The target was a serine O-acetyltransferase from Bradyrhizobium, or possibly one domain of it: MFDNIRHDLQAYDHDWGAQGFWAMLVYRFGRWRYRVRPALLRKFFSALYKMCFKLIQIITGIELPCEAEIGRNFVIDHFGGIIVSGYTRIGDNCRIRNGVTIGLRRVEEKVAPVIGDNVDIGAGAKLLGPIRIGNNVVIGANAVVITDVPDDSIAVGVPAIIKPRRTQSTADD

The starting design was a 67-residue minibinder: SLFAFARAAFEPVLAKYSDDEKKELSKQFKELLKEDEGPPFEFIEALAGASGSEEEVKKFFEWLLSQ

In silico complex, binder last:
């Protein structure tokens, strides 16, 4: 668990002041506190986490609850307007930017996107509802993604249109 | 700063605990720091590096343990 903090710092090029790194630190602390065995101390750390989460949310505009499952080397570029649902699952080596929403399509439907590895999400993109984003995917800035995105694809536009990535060799390149 | 952020989070939470509970929290926290399953030293190292001042991190923990 806490080896992830050093990996997170490496992903941010050791920019210890980056607001995204601080949001991830609070997120990782939130995940760790469930392992604290003394009940009084765990209750205290849970209250502390809730306060830290609120403060980070207010200061940075990054809402990243510890209920979300996030893999290694997750990078948040910039800050502000970032909302990630606690129902979200994100793999390794993913990147998001300011203005990204990863959340529910409908409040009563408590299923958020499941996102694979090596996914690059452009500023302002919206990933909504019970969708699957594959591995090695690029989501264009301000794209609205409401359908599944296969591996090795690019999703762009409103609503998003899915295309193969150009870095993959195809006959029609 | 890191210390200012941490105190802003800690003080309202601590205010809800009695003096006896604070003493027990301090005891349990000291025991946790001695165990392999306590807060990782890597987390503390990251805090010190991010603050730019290992001294500020020490002051925060000294303040916390004095509560």
């Amino acid at each position: 668990m806490f080896d992830n903090i050093r990996h997170d710092l490496q992903a941010y090029d050791h920019d210890w002041g980056a607001q995204g790194f601080w949001a991830m630190l609070v997120y990782r602390f939130g995940r760790w506190r469930y392992r604290v065995r003394p009940a009084l101390l765990r209750k205290f750390f849970s209250a502390l986490y809730k306060m830290c989460f609120k403060l980070i949310q207010i200061i940075t505009g990054i809402e990243l609850p510890c209920e979300a499952e996030i893999g290694r080397n997750f990078v948040i570029d910039h800050f502000g307007g970032i909302i990630v649902s606690g129902y979200t699952r994100i793999g390794d080596n993913c990147r998001i930017r300011n203005g990204v929403t990863i959340g529910l399509r409908r409040v009563e439907e408590k299923v958020a996107p499941v996102i694979g590895d090596n996914v690059d999400i452009g500023a302002g993109a919206k990933l909504l509802g019970p969708i699957r984003i594959g591995n090695n995917v690029v989501i264009g800035a301000n794209a609205v993604v409401i359908t599944d995105v296969p591996d090795d694809s690019i999703a762009v536009g409103v609503p998003a249109i899915i295309k193969p990535r150009r870095t993959q060799s195809t006959a029609d390149d | 700063s890191l210390f200012a952020f941490a105190r802003a989070a800690f003080e309202p939470v601590l205010a809800k605990y009695s003096d006896d509970e604070k003493k027990e929290l301090s005891k349990q926290f000291k025991e946790l720091l001695k165990e392999d399953e306590g807060p990782p030293f890597e987390f503390i190292e990251a805090l010190a590096g991010a603050s730019g001042s290992e001294e500020e991190v020490k002051k925060f923990f000294e303040w916390l343990l004095s509560q």

The site was mostly helical and hydrophobic. The binder's first helix lay against target Phe44, Leu48, Met51 and Leu55, its second covered target Leu40, Leu41 and Phe45, and its third reached target Trp22, Leu25 and Trp32. All structures and outcomes were computed rather than measured, so every binding effect is a prediction. Each trial added mutations to the incumbent, the best design up to that point.

Trial 1, the V13A variant, was dropped, as it was predicted to bind worse. Binder Val13, in the first helix, had rested against target Phe44 and Ala47. Trimming it may have loosened the packing in this background, but the variant gave no reliable bound model to check.

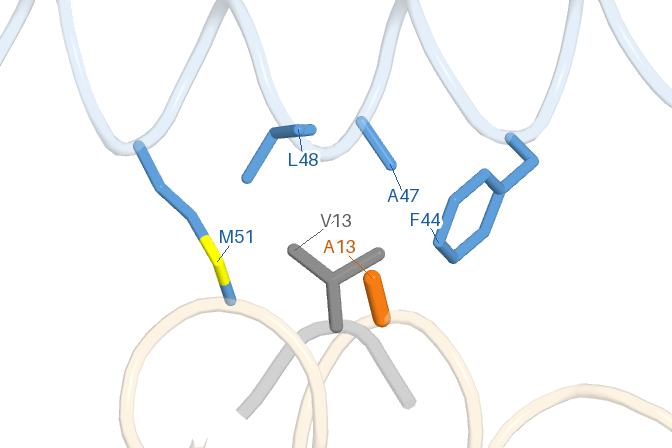
V13A near target Phe44, Ala47, Leu48 and Met51, with the old side chain gray, the new one orange and target residues blue. Dashes in these pictures mark polar contacts in a single prediction; the discussion ignores those that don't recur across predictions.

In trial 2, predicted affinity for A8H+E21L+P39D went down. Binder Ala8 had lacked a steady partner, Glu21 had grazed target Leu40, and binder Pro39 had leaned on target Trp32. The variant could not be placed with confidence. A carboxylate beside that indole ring was a plausible cost, though the mutations were not tested separately.

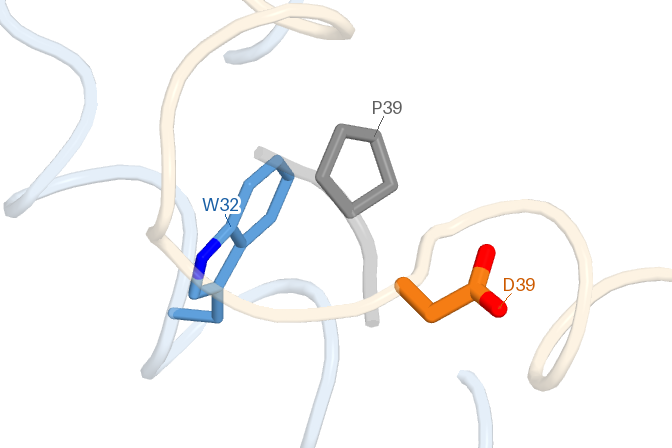
P39D beside target Trp32, with the variant laid onto the earlier pose.

For trial 3, A8M+F10W, the computed verdict was stabilizing for binding, and the variant became the incumbent. In the first helix, Met8 reached target Leu55, while binder Trp10 kept the contacts of Phe10 with target Phe44 and Leu48. The larger side chains probably buried more hydrophobic surface, and the pair prevailed despite losing a salt bridge between binder Glu37 and target Arg37.

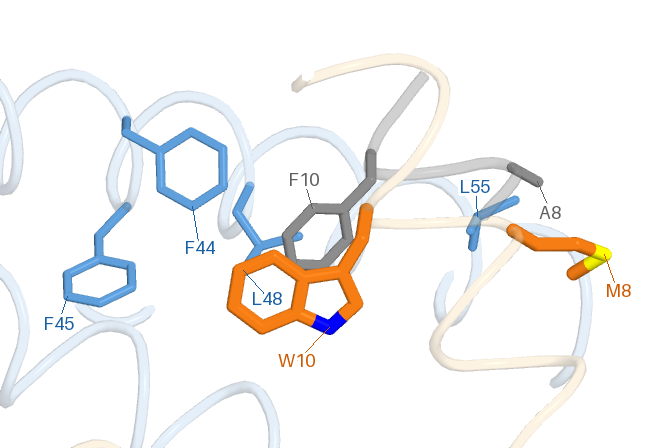
A8M+F10W with target Phe44, Phe45, Leu48 and Leu55.

In trial 4, Y17F+P39L+G49A likely made the binder tighter, and all three were carried forward. In the binder's loop, Tyr17 had touched only target Phe44, whereas Phe17, lacking the hydroxyl, also met target Leu40 and Lys43. Binder Leu39 stayed on target Trp32, and binder Ala49 brushed target Trp16. Binder Val13 and Glu21 also settled against target Leu48 and Leu40, respectively, suggesting a closer fit around the loop.

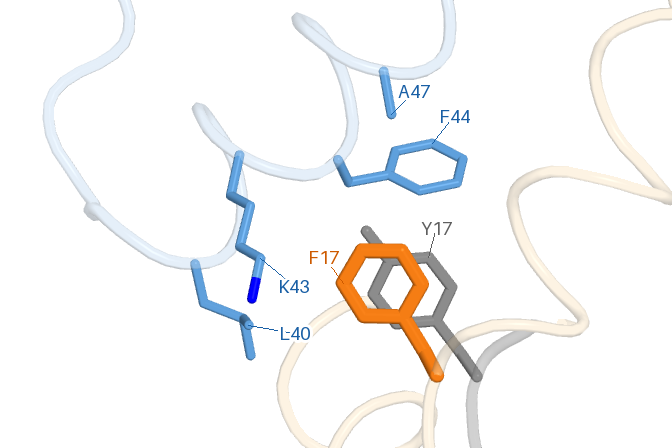
Y17F among target Leu40, Lys43, Phe44 and Ala47.

Trial 5, A50L, left an equally good binder by prediction, so the incumbent stayed. In the third helix, Ala50 had contacted target Trp16, while Leu50 lay on target Phe21 and Trp22. Trading one aromatic surface for another apparently brought no net benefit.

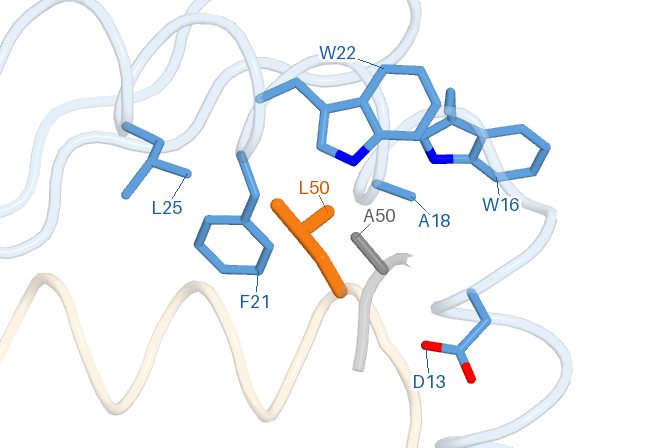
A50L near target Trp16, Phe21, Trp22 and Leu25.

Trial 6, E24Y, was dropped, with far worse predicted binding. Binder Glu24, in the second helix, had lain against target Leu40. An aromatic ring might seem a natural partner for leucine, yet no dependable complex emerged, and the contacts did not explain so large a loss.

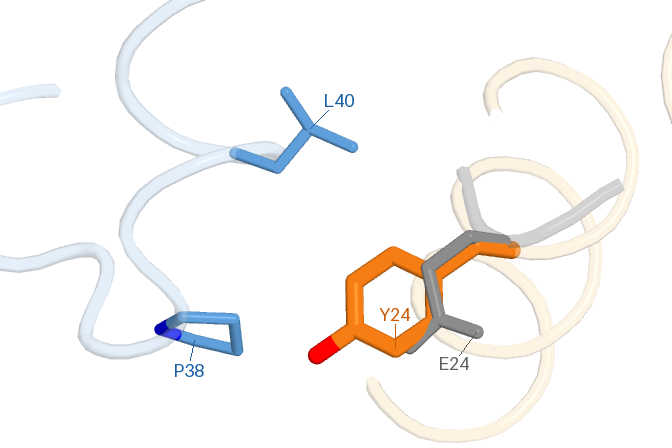
E24Y beside target Pro38 and Leu40.

In trial 7, predicted affinity for F17L+F29R+E37K fell sharply. Binder Phe17 had covered target Leu40, Lys43 and Phe44, binder Phe29 had met target Phe45, and binder Glu37 had no lasting contact. Removing two rings and bringing a charge to a hydrophobic patch probably hurt, although there was no trustworthy model to inspect.

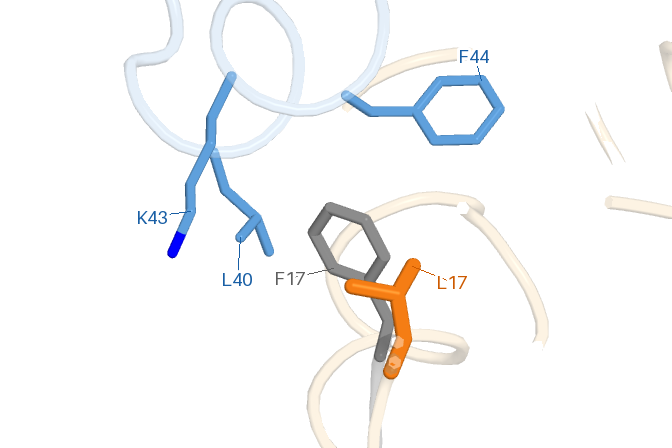
F17L against target Leu40, Lys43 and Phe44, with the variant laid onto the earlier pose.

Trial 8, Q28N+E37Y+L39E, was computed to be destabilizing for binding. The shorter Asn28 still touched target Pro38 and Leu41 but lost the hydrogen bond that Gln28 had made to the latter's backbone. Binder Glu39 only skimmed target Trp32 and Arg35, where leucine had sat against the indole, and binder Tyr37 found no partner. Either the lost bond or the thinner packing could have been responsible.

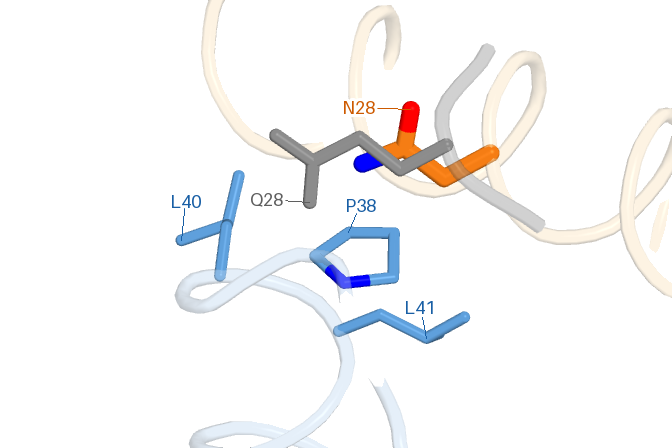
Q28N with target Pro38, Leu40 and Leu41.

In trial 9, A46W likely made the binder neither tighter nor looser, and it was not kept. Ala46, in the third helix, had scarcely reached target Ile5 and Leu25. Trp46 engaged both, added target Phe29 and hydrogen-bonded to the backbone of target Leu25. However, binder Val13 left target Leu48 and binder Phe43 left target Leu25, which may have cancelled the gain.

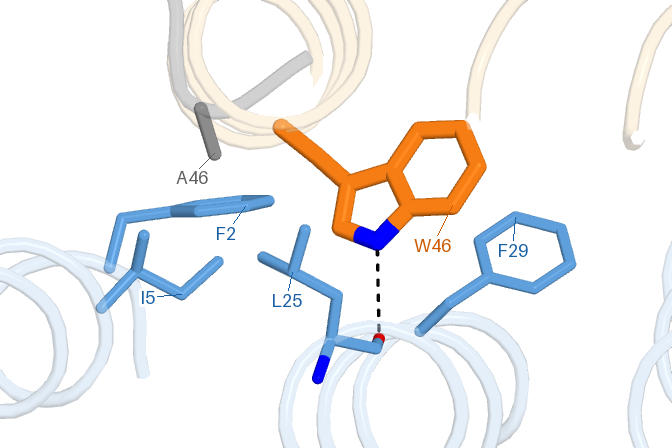
A46W near target Phe2, Ile5, Leu25 and Phe29, with the old binder laid onto the new pose.

Trial 10, A46M, left a stronger binder by prediction and gave a new incumbent. Where alanine had made only glancing contact, Met46 nestled against target Arg28, Phe29 and Trp32. Binder Leu39 gained a backbone hydrogen bond to target Trp32 and contacts with target Arg35 and Val36, although binder Phe5 and Phe43 gave up some packing. A flexible hydrophobic chain seemed to suit this spot better than either a methyl group or a rigid indole.

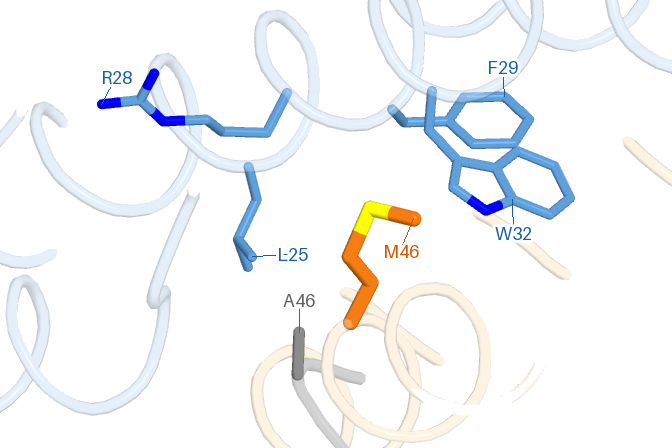
A46M near target Leu25, Arg28, Phe29 and Trp32, with the old binder laid onto the new pose.

Trial 11, E24Q+L39S+M46S, was dropped for worse predicted binding. Binder Gln24 stayed on target Leu40, but the serines abandoned the patch around target Trp32. Ser39 merely grazed target Phe2, Ser46 held no steady contact, and the binder shifted. Small polar side chains probably could not replace the two hydrophobic ones.

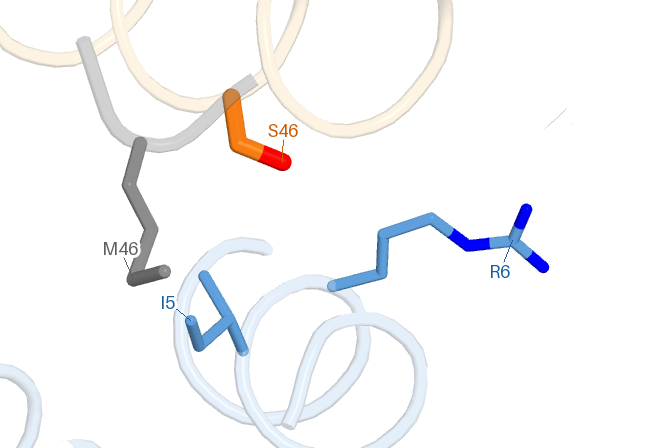
M46S with target Ile5 and Arg6, the old binder laid onto the new pose.

In trial 12, predicted affinity for F5Y+F29Y+E45Q went down. Binder Tyr5 kept target Cys52 and Leu55, added target Ile59 and hydrogen-bonded to the cysteine's backbone. Binder Tyr29 remained on target Phe45, while binder Gln45 lost a faint contact with target Ile5. Binder Leu39 lost its hydrogen bond to target Trp32, and this, or the cost of burying hydroxyls, may have outweighed the new bond.

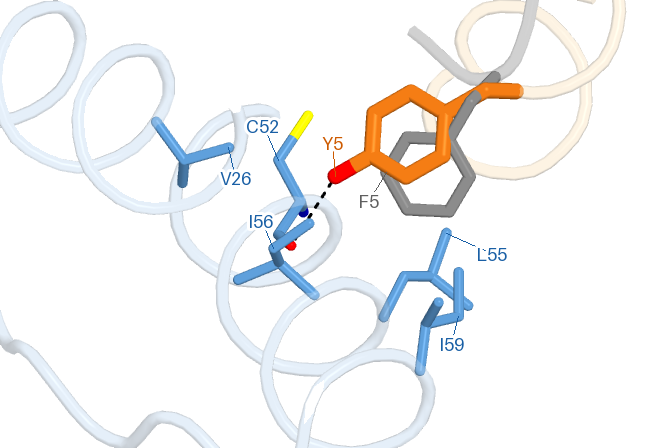
F5Y among target Cys52, Leu55, Ile56 and Ile59.

For trial 13, L2M+F29Y+E42Q, the modelled verdict was destabilizing for binding. Binder Met2 gained target Trp22, and binder Tyr29 kept target Phe45. Binder Glu42 had lain on target Met1 and Trp32 and formed a salt bridge with target Arg35, whereas neutral Gln42 touched target Phe2 instead. The pose moved and binder Leu39 lost its hydrogen bond, so the charge pair may have helped position the third helix.

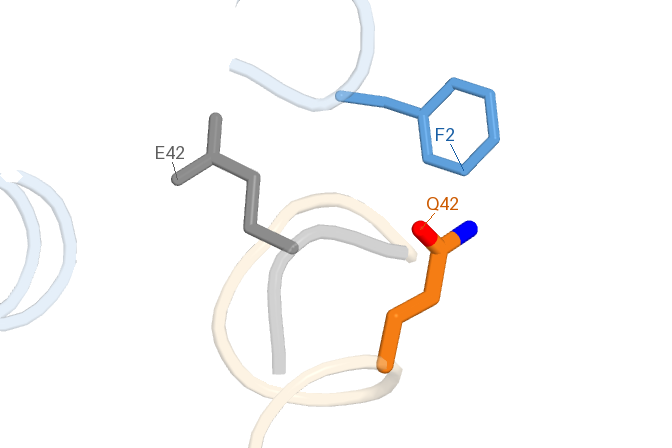
E42Q beside target Phe2, with the old binder laid onto the new pose.

In trial 14, W10I+F43P likely made the binder looser than the incumbent. Binder Trp10 had spanned target Phe44, Phe45 and Leu48, but Ile10 kept only the leucine. Binder Phe43 had met target Phe29, Trp32 and Phe45, but Pro43 kept only the first. Both mutations removed aromatic surface, and proline may also have distorted the third helix, as binder Leu39 came away from target Trp32.

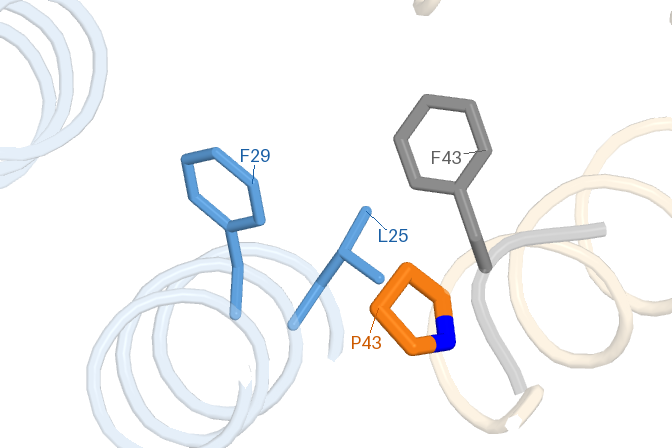
F43P near target Leu25 and Phe29, with the old binder laid onto the new pose.

Trial 15, L2Q+F17M+E24D, left a binder predicted to be far weaker, with no credible bound arrangement. Binder Leu2 had lacked a steady contact, whereas Phe17 and Glu24 had both rested on target Leu40, the ring also covering target Lys43 and Phe44. Losing that ring or shortening the acid therefore seemed the likelier cause.

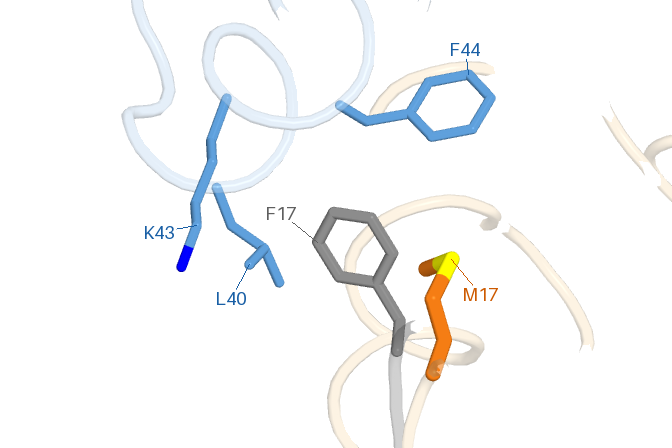
F17M against target Leu40, Lys43 and Phe44, with the variant laid onto the earlier pose.

Trial 16, V13A+L25I+P40T, was a keeper, predicted to bind better. Binder Ala13 retained target Phe44, Ala47 and Leu48 but released Met51, and binder Ile25 retained target Leu40 and Phe44 but released Leu41. Binder position 40 had no steady contact before or after, while Met8 regained target Leu55. These contacts did not readily explain the gain. V13A alone had hurt the starting design, so either its effect depended on the background or its companions outweighed it.

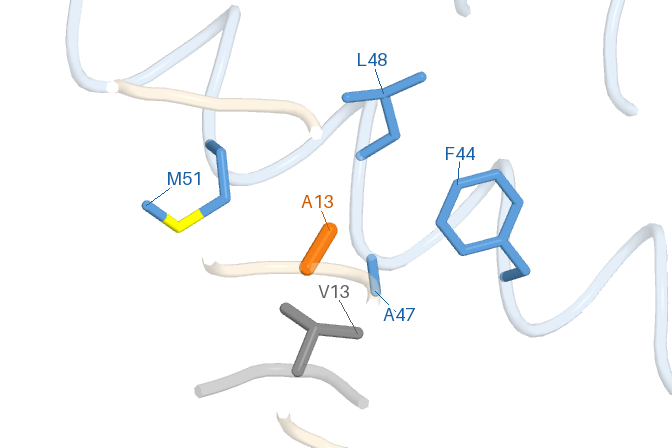
V13A with target Phe44, Ala47, Leu48 and Met51.

In trial 17, predicted affinity for I25M went down. Binder Met25 touched the same target residues as isoleucine, Leu40 and Phe44, but binder Phe5 lost target Leu48 and binder Phe43 lost target Phe29. A branched side chain here may have held the helices in better register.

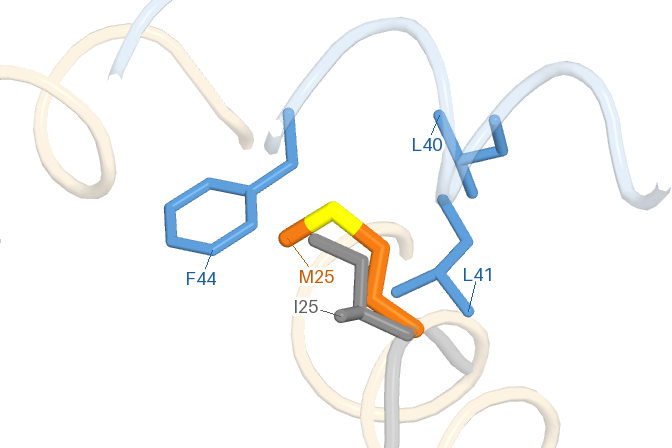
I25M beside target Leu40, Leu41 and Phe44.

The best design came from trial 16, carried A8M+F10W+V13A+Y17F+L25I+P39L+P40T+A46M+G49A, and was predicted to bind far better than the start, with a confidently modelled interface: SLFAFARMAWEPALAKFSDDEKKEISKQFKELLKEDEGLTFEFIEMLAAASGSEEEVKKFFEWLLSQ

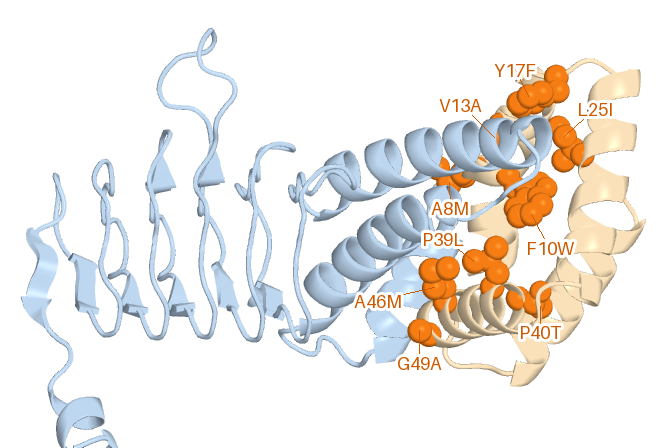
The whole final complex, with the target pale blue, the binder pale orange and side chains that differ from the start as orange spheres.

The predictions favored a binder that covered two hydrophobic patches. Around target Leu40, Phe44, Phe45 and Leu48, they favored the binder's aromatic Trp10, Phe17 and Phe29 and its branched Ile25, with Met8 extending to target Leu55. Around target Phe29 and Trp32, they favored binder Leu39, Phe43 and a flexible Met46, the only gain traced to a single mutation. At the edges, the best design kept Glu24 on target Leu40, Gln28 bonded to the backbone of target Leu41, and Glu42 paired with target Arg35.

The predictions disfavored tyrosine at binder position 24 and methionine at 25. On the weaker evidence of combined mutations, they also argued against acidic or small polar residues at 39, serine at 46, hydroxyls on the rings at 5 and 29, a shorter side chain at 28, a neutral one at 42, and removal of the rings at 10, 17, 29 or 43.